Q: The target is the mitochondrial 10 kDa heat shock protein, with this sequence: MAARAFKKFLPLFDRVLVERLAAETVTKGGIMLPEKSQGKVLQATVVAIGEGARGKTGDIQPVSVKVGDKILLPEYGGTKVVLEDKDYFLFRDGDILGKYVD

The starting minibinder is: MSKKERRKQRKIFYKLAKKLILKYYDKEDYKEVKEFLEKYKGKSRKELIKILGKKYVKVYLKQYPDDVDKEELEDFFEAMAEFFIEIVEKQ

The predicted pose of the binder on its target:
């Protein structure tokens, strides 16, 4: 029996759990975009983080992002995690391309 | 919860932990567990499982402080620790 204490996913080591932003399907004028024009969404929001991983020198390298950050993902990679019928993705911190700052 | 029920829950948690670890983590991640084992050389396997499991519970509650079933968290993360230790020791 899965315990209700496991409704959340805790990434370990240098892993970061993210939720991709929704694709835009309608123009400003209300016209539906064709499927061909809907690219893969590479922007995501960080929903959970690991504490980091030990580097070659033995130092703990914390992940570079925090919960709530908007980030840019690589075109490929990541592992899908399904929680309560919603898709999330698990990436290594080092594979994240960047974060948006104010 | 009875002894029998807790033993059954622990077997379920170990199977789940094994599946999760093998799906999401790899040899680079096992390096951290290997260093943990060397740091605590001389402790029994049962002690190591509890120490590492408590570490994971602490990290979990820091990120999800409103999760309240501490006993289940301990059981699950000890099962995770047990499998991590087993995988590293078999190398």
């Amino acid at each position: 029996m899965a315990a209700r204490a496991f409704k959340k996913f805790l990434p370990l080591f240098d892993r970061v759990l993210v939720e991709r932003l929704a694709a835009e399907t309608v123009t400003k004028g209300g016209i539906m975009l064709p499927e061909k024009s809907q690219g893969k969404v590479l922007q995501a929001t960080v929903v959970a983080i690991g504490e980091g991983a030990r580097g070659k020198t033995g130092d703990i390298q914390p992940v570079s992002v925090k919960v709530g950050d908007k980030i840019l993902l690589p075109e490929y990679g990541g592992t899908k995690v399904v929680l309560e019928d919603k898709d999330y993705f698990l990436f290594r911190d080092g594979d994240i391309l960047g974060k948006y700052v104010d | 919860m009875s002894k029998k029920e807790r033993r059954k829950q622990r077997k379920i948690f170990y199977k789940l932990a094994k599946k999760l670890i093998l799906k999401y983590y790899d040899k680079e991640d096992y390096k951290e567990v290997k260093e943990f084992l060397e740091k605590y050389k001389g402790k029994s396997r049962k002690e190591l499982i509890k120490i590492l499991g408590k570490k994971y519970v602490k990290v979990y509650l820091k990120q999800y402080p409103d999760d309240v079933d501490k006993e289940e968290l301990e059981d699950f993360f000890e099962a995770m620790a047990e499998f991590f230790i087993e995988i590293v020791e078999k190398q």

A: All structures and outcomes discussed here are computed predictions, plausible but unconfirmed by measurement.

Q: What does I12F do? Binder I12, in helix 1, only grazes target M1.

A: It is predicted to weaken binding greatly. The mutant cannot be placed reliably on the target, and so marginal a contact does not explain the loss.

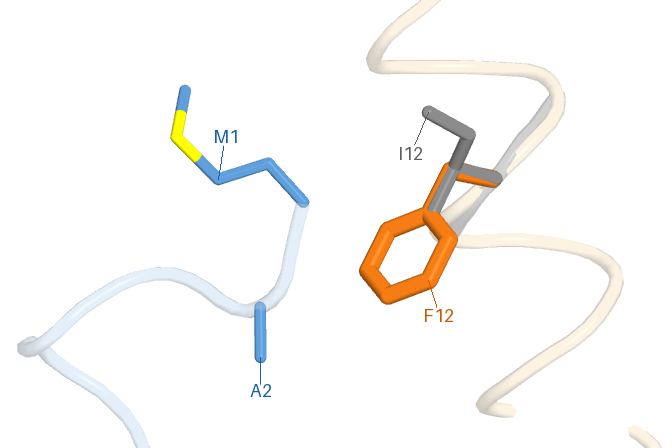
I12F overlaid on the earlier pose near target M1 and A2, with the old side chain gray, the new one orange and target residues blue. Only one of the repeated predictions is pictured each time, with dashes for its possible hydrogen bonds; a bond that most other predictions lack is treated as absent in the text.

Q: And D29L? Binder D29, in helix 2, rests on target F13 and forms salt bridges with target R15 and R92, close to the like-charged D14.

A: Affinity is expected to fall sharply, and no dependable pose emerges. Leucine cannot pair with the arginines, which probably outweighs any relief from repulsion by D14.

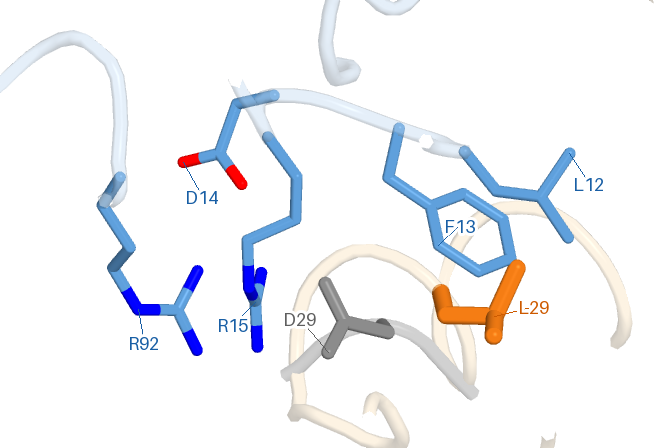
D29L overlaid on the earlier pose, with target F13, D14, R15 and R92.

Q: What about Y64Q? This binder loop tyrosine lies against target K8, F9 and L10 and hydrogen-bonds to the F9 backbone.

A: It is predicted to weaken binding, leaving the binder's placement uncertain. Glutamine can hydrogen-bond too, but likely lacks the ring's reach and broad surface.

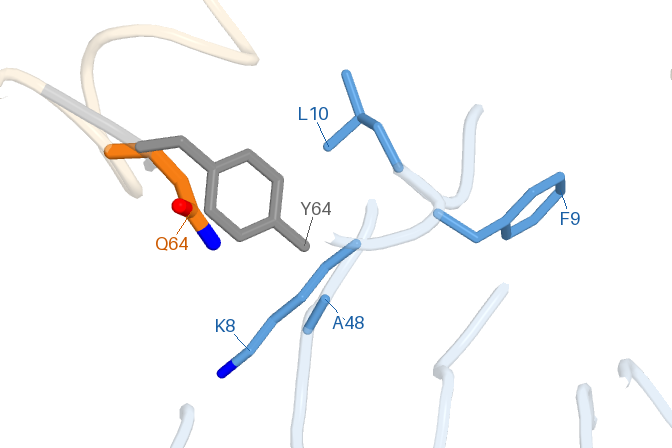
Y64Q beside target K8, F9, L10 and A48.

Q: Binder V59, in helix 3, touches target L10 and E51. How does V59E fare?

A: Much weaker binding is predicted, with no trustworthy pose. A carboxylate probably sits poorly between a hydrophobic leucine and another acid.

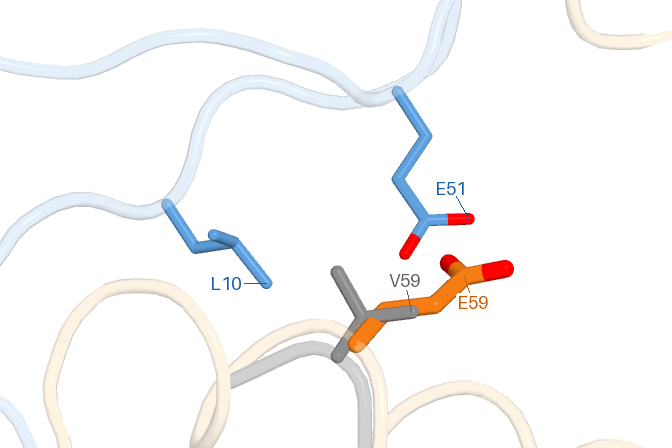
V59E superimposed on the earlier pose, with target L10 and E51.

Q: And Y24R? Binder Y24, in helix 1, nestles against target F9, T79, V81 and L90, while its backbone hydrogen-bonds to target R15.

A: This is expected to reduce affinity greatly, so the starting design remains the running best. The mutant has no reliable placement; presumably this largely nonpolar patch suits a ring better than a charge.

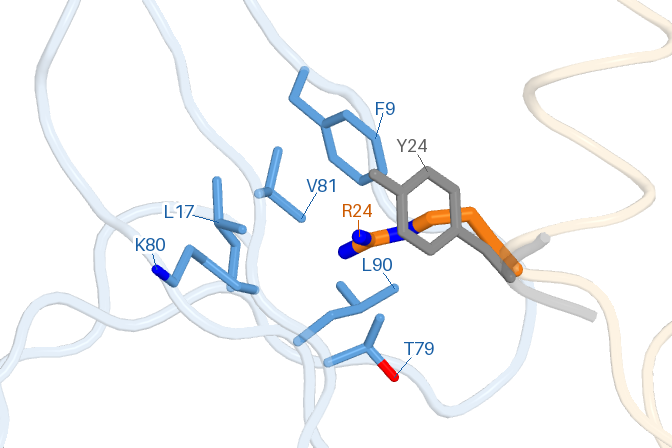
Y24R superimposed on the earlier pose, with target F9, T79, V81 and L90.

Q: Binder E28, in helix 2, just brushes target R92. What happens with E28R?

A: It is predicted to strengthen binding and becomes the running best. R28 lies against target R92 despite their like charges, perhaps because arginines can stack their flat ends. Binder V33, Y60 and E72 also gain contacts with target F13, K8 and A5, respectively, while binder Q63 and Y64 lose their packing against target A48 and F9. The benefit may therefore be partly indirect.

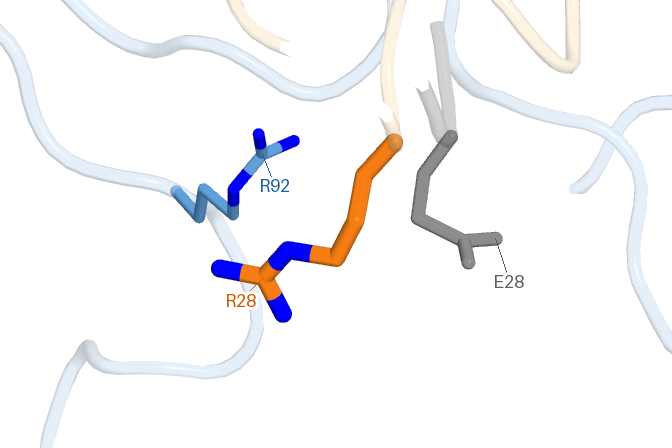
E28R next to target R92.

Q: What about L20E? Binder L20, in helix 1, has no consistent contact with the target.

A: The mutation is expected to enhance affinity and is carried forward with E28R. E20 only skims target F9 and L10, while binder Y60 gains a hydrogen bond to the target K8 backbone. These contacts do not clearly explain the gain.

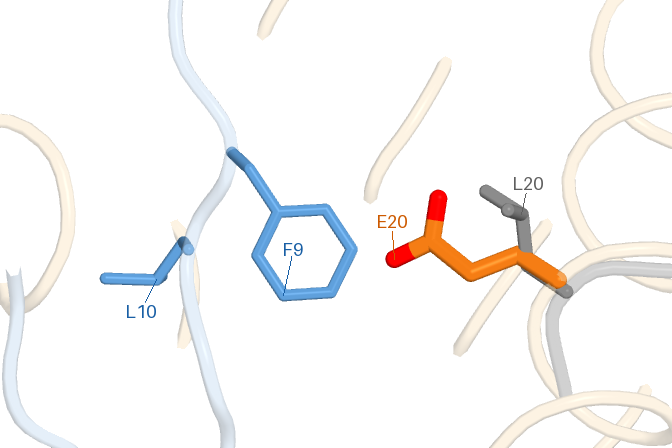
L20E near target F9 and L10.

Q: Binder F36, in helix 2, also lacks a lasting target contact. What does F36N do?

A: Stronger binding is predicted, so the running best is now L20E/E28R/F36N. N36 hydrogen-bonds to target R54, and binder E32 gains a salt bridge to that arginine. Binder Q63 regains target A48, though binder Y60 loses its new hydrogen bond. A small polar group seems to give R54 a partner that phenylalanine does not.

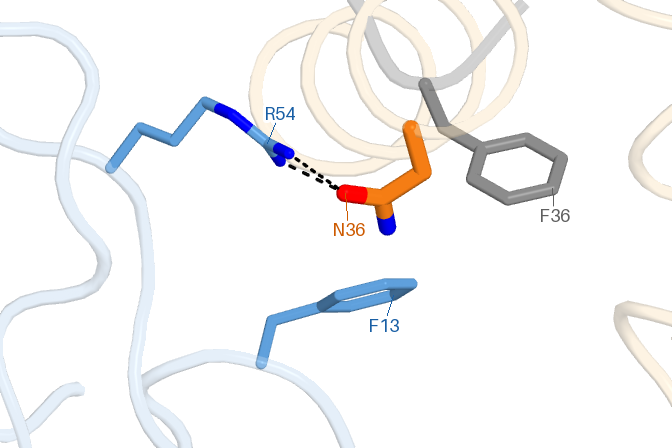
F36N with target F13 and R54.

Q: And E32Q? Binder E32, in helix 2, touches target F13, A53 and R54, with a salt bridge to R54 and a hydrogen bond to its backbone.

A: Predicted affinity is essentially unchanged, and E32 stays. Glutamine keeps the packing and the backbone bond without the salt bridge, while binder E35 loses contact with target R54. The negative charge appears dispensable.

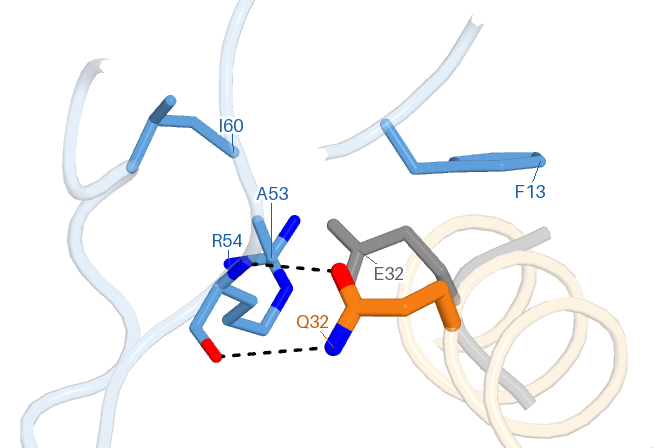
E32Q among target F13, A53, R54 and I60.

Q: Binder Y56, in helix 3, leans on target L12. How does Y56W compare?

A: Binding is expected to stay about level, so the mutation is not kept. Tryptophan touches target L12 and F13 and hydrogen-bonds to target E51, which also gains a salt bridge with binder K55. However, the running best's salt bridge between binder E20 and target R4 disappears, possibly offsetting those additions.

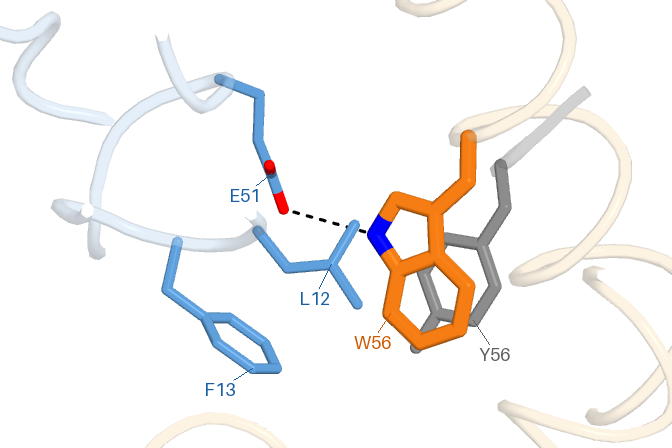
Y56W with target L12, F13 and E51.

Q: What does E32K do to the binder glutamate that sits against target F13, A53 and R54?

A: It is expected to reduce affinity. Lysine keeps the A53 contact and forms a salt bridge with target D14, but approaches the positive R92 and gives up F13 and R54. Binder D26 and E35 lose their links to target R15 and R54, although binder Y60 regains its bond to the target K8 backbone. Since glutamine is tolerated, the likely cost is lost packing and hydrogen bonding, plus repulsion.

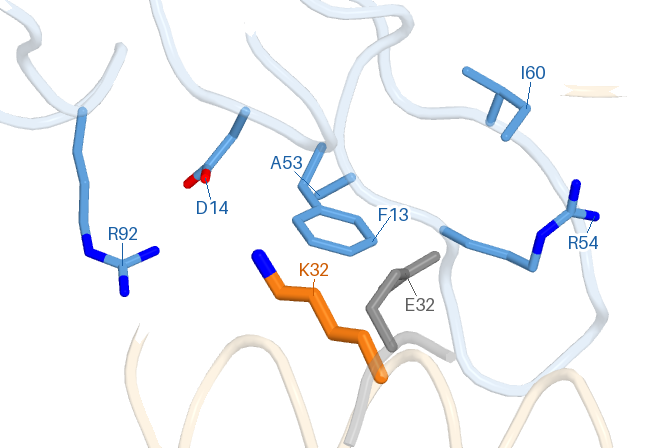
E32K among target F13, D14, A53, R54 and R92.

Q: Binder N36 hydrogen-bonds to target R54. What about N36E?

A: No real change in binding is predicted, and N36 stays. Glutamate forms a salt bridge with R54, as does binder E35, but charge pairing apparently offers little over the neutral hydrogen bond.

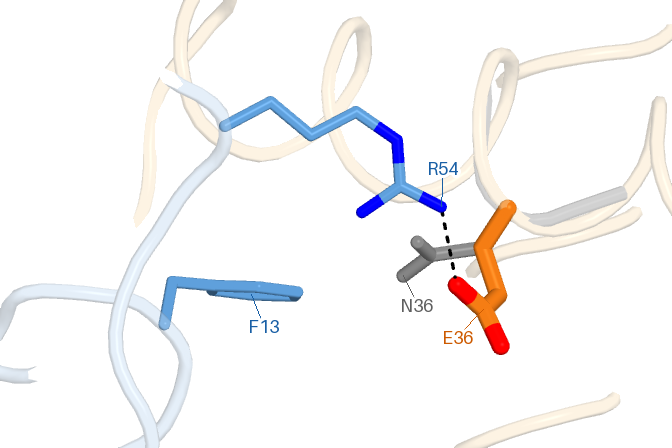
N36E beside target F13 and R54.

Q: And Y25F? This binder loop tyrosine contacts target L12, F13 and R15 and hydrogen-bonds to the L12 backbone.

A: It is predicted to weaken binding. The ring still meets L12 and F13, but the hydrogen bond and R15 contact are gone. Binder F13 also loses target R4, and binder E20 loses target R4 and F9. The hydroxyl probably anchors the loop and helps position helix 1.

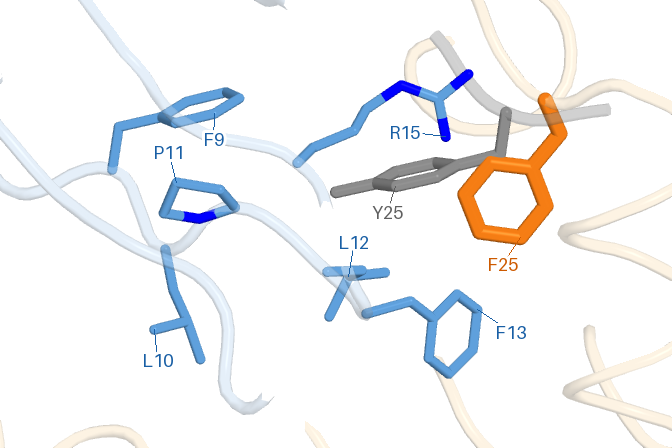
Y25F with target F9 through F13 and R15.

Q: Binder D67 sits in a loop without a persistent target contact. What is the effect of D67F?

A: A large drop in affinity is expected. Phenylalanine reaches target F6, but binder F13 loses target R4, binder E32 its salt bridge to target R54, and binder E72 its bond to the target A5 backbone. The new contact may come at the price of disturbing the target's N-terminal segment.

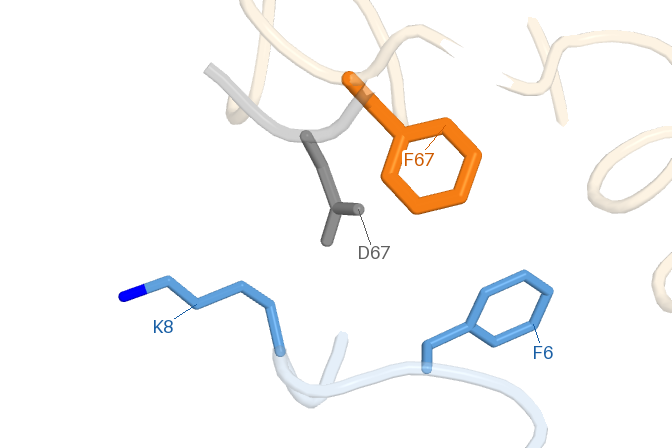
D67F near target F6 and K8.

Q: Binder R28 lies against target R92. How does R28Y fare?

A: It is predicted to weaken binding greatly. Tyrosine finds no stable contact and the binder shifts, separating binder F13, D26 and E32 from target R4, R15 and A53, respectively. As arginine outperforms both glutamate and tyrosine, its fit against R92 may help hold the pose.

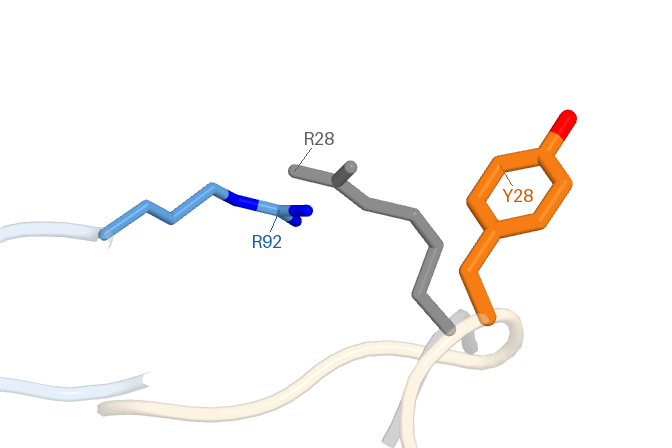
R28Y and target R92.

Q: What about N36D, at the binder asparagine that hydrogen-bonds to target R54?

A: Affinity is expected to remain about the same, and the running best stands. Aspartate forms a salt bridge with R54, again suggesting that a polar partner matters more than its charge.

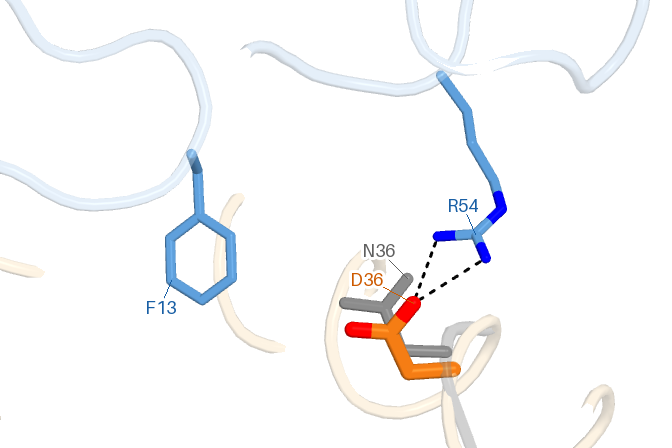
N36D beside target F13 and R54.

Q: Which design is best overall?

A: L20E/E28R/F36N, which has a confidently modelled interface and is predicted to bind far more strongly than the starting design. Its sequence is: MSKKERRKQRKIFYKLAKKEILKYYDKRDYKEVKENLEKYKGKSRKELIKILGKKYVKVYLKQYPDDVDKEELEDFFEAMAEFFIEIVEKQ

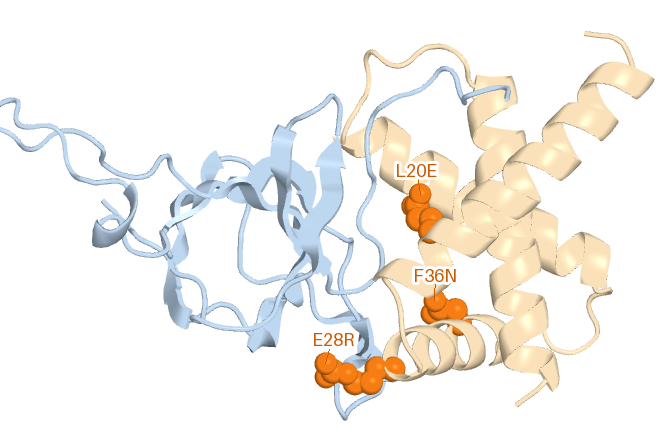
The final complex, with the target pale blue, the binder pale orange and the side chains of L20E/E28R/F36N as orange spheres.

Q: What does this target want from a binder?

A: The predictions favor aromatic and nonpolar side chains along target F9, L10, L12 and F13. On the binder, that means Y24 against the patch formed by target F9, T79, V81 and L90, an uncharged V59 beside target L10, and tyrosines at 25 and 64 that combine packing with hydrogen bonds to the target's backbone.

Around that core, they favor particular partners for the target's arginines: binder D29 for R15 and R92, binder R28 against R92, and binder E20, which pairs with R4 in the final design. Near target R54, glutamate or glutamine serves at binder position 32, and asparagine, aspartate or glutamate at 36.

They disfavor charges in the nonpolar patches, leucine at binder position 29, lysine at 32, and new aromatic rings at 12, 28 or 67. Extra contacts alone do not ensure higher predicted affinity, especially when others are lost elsewhere.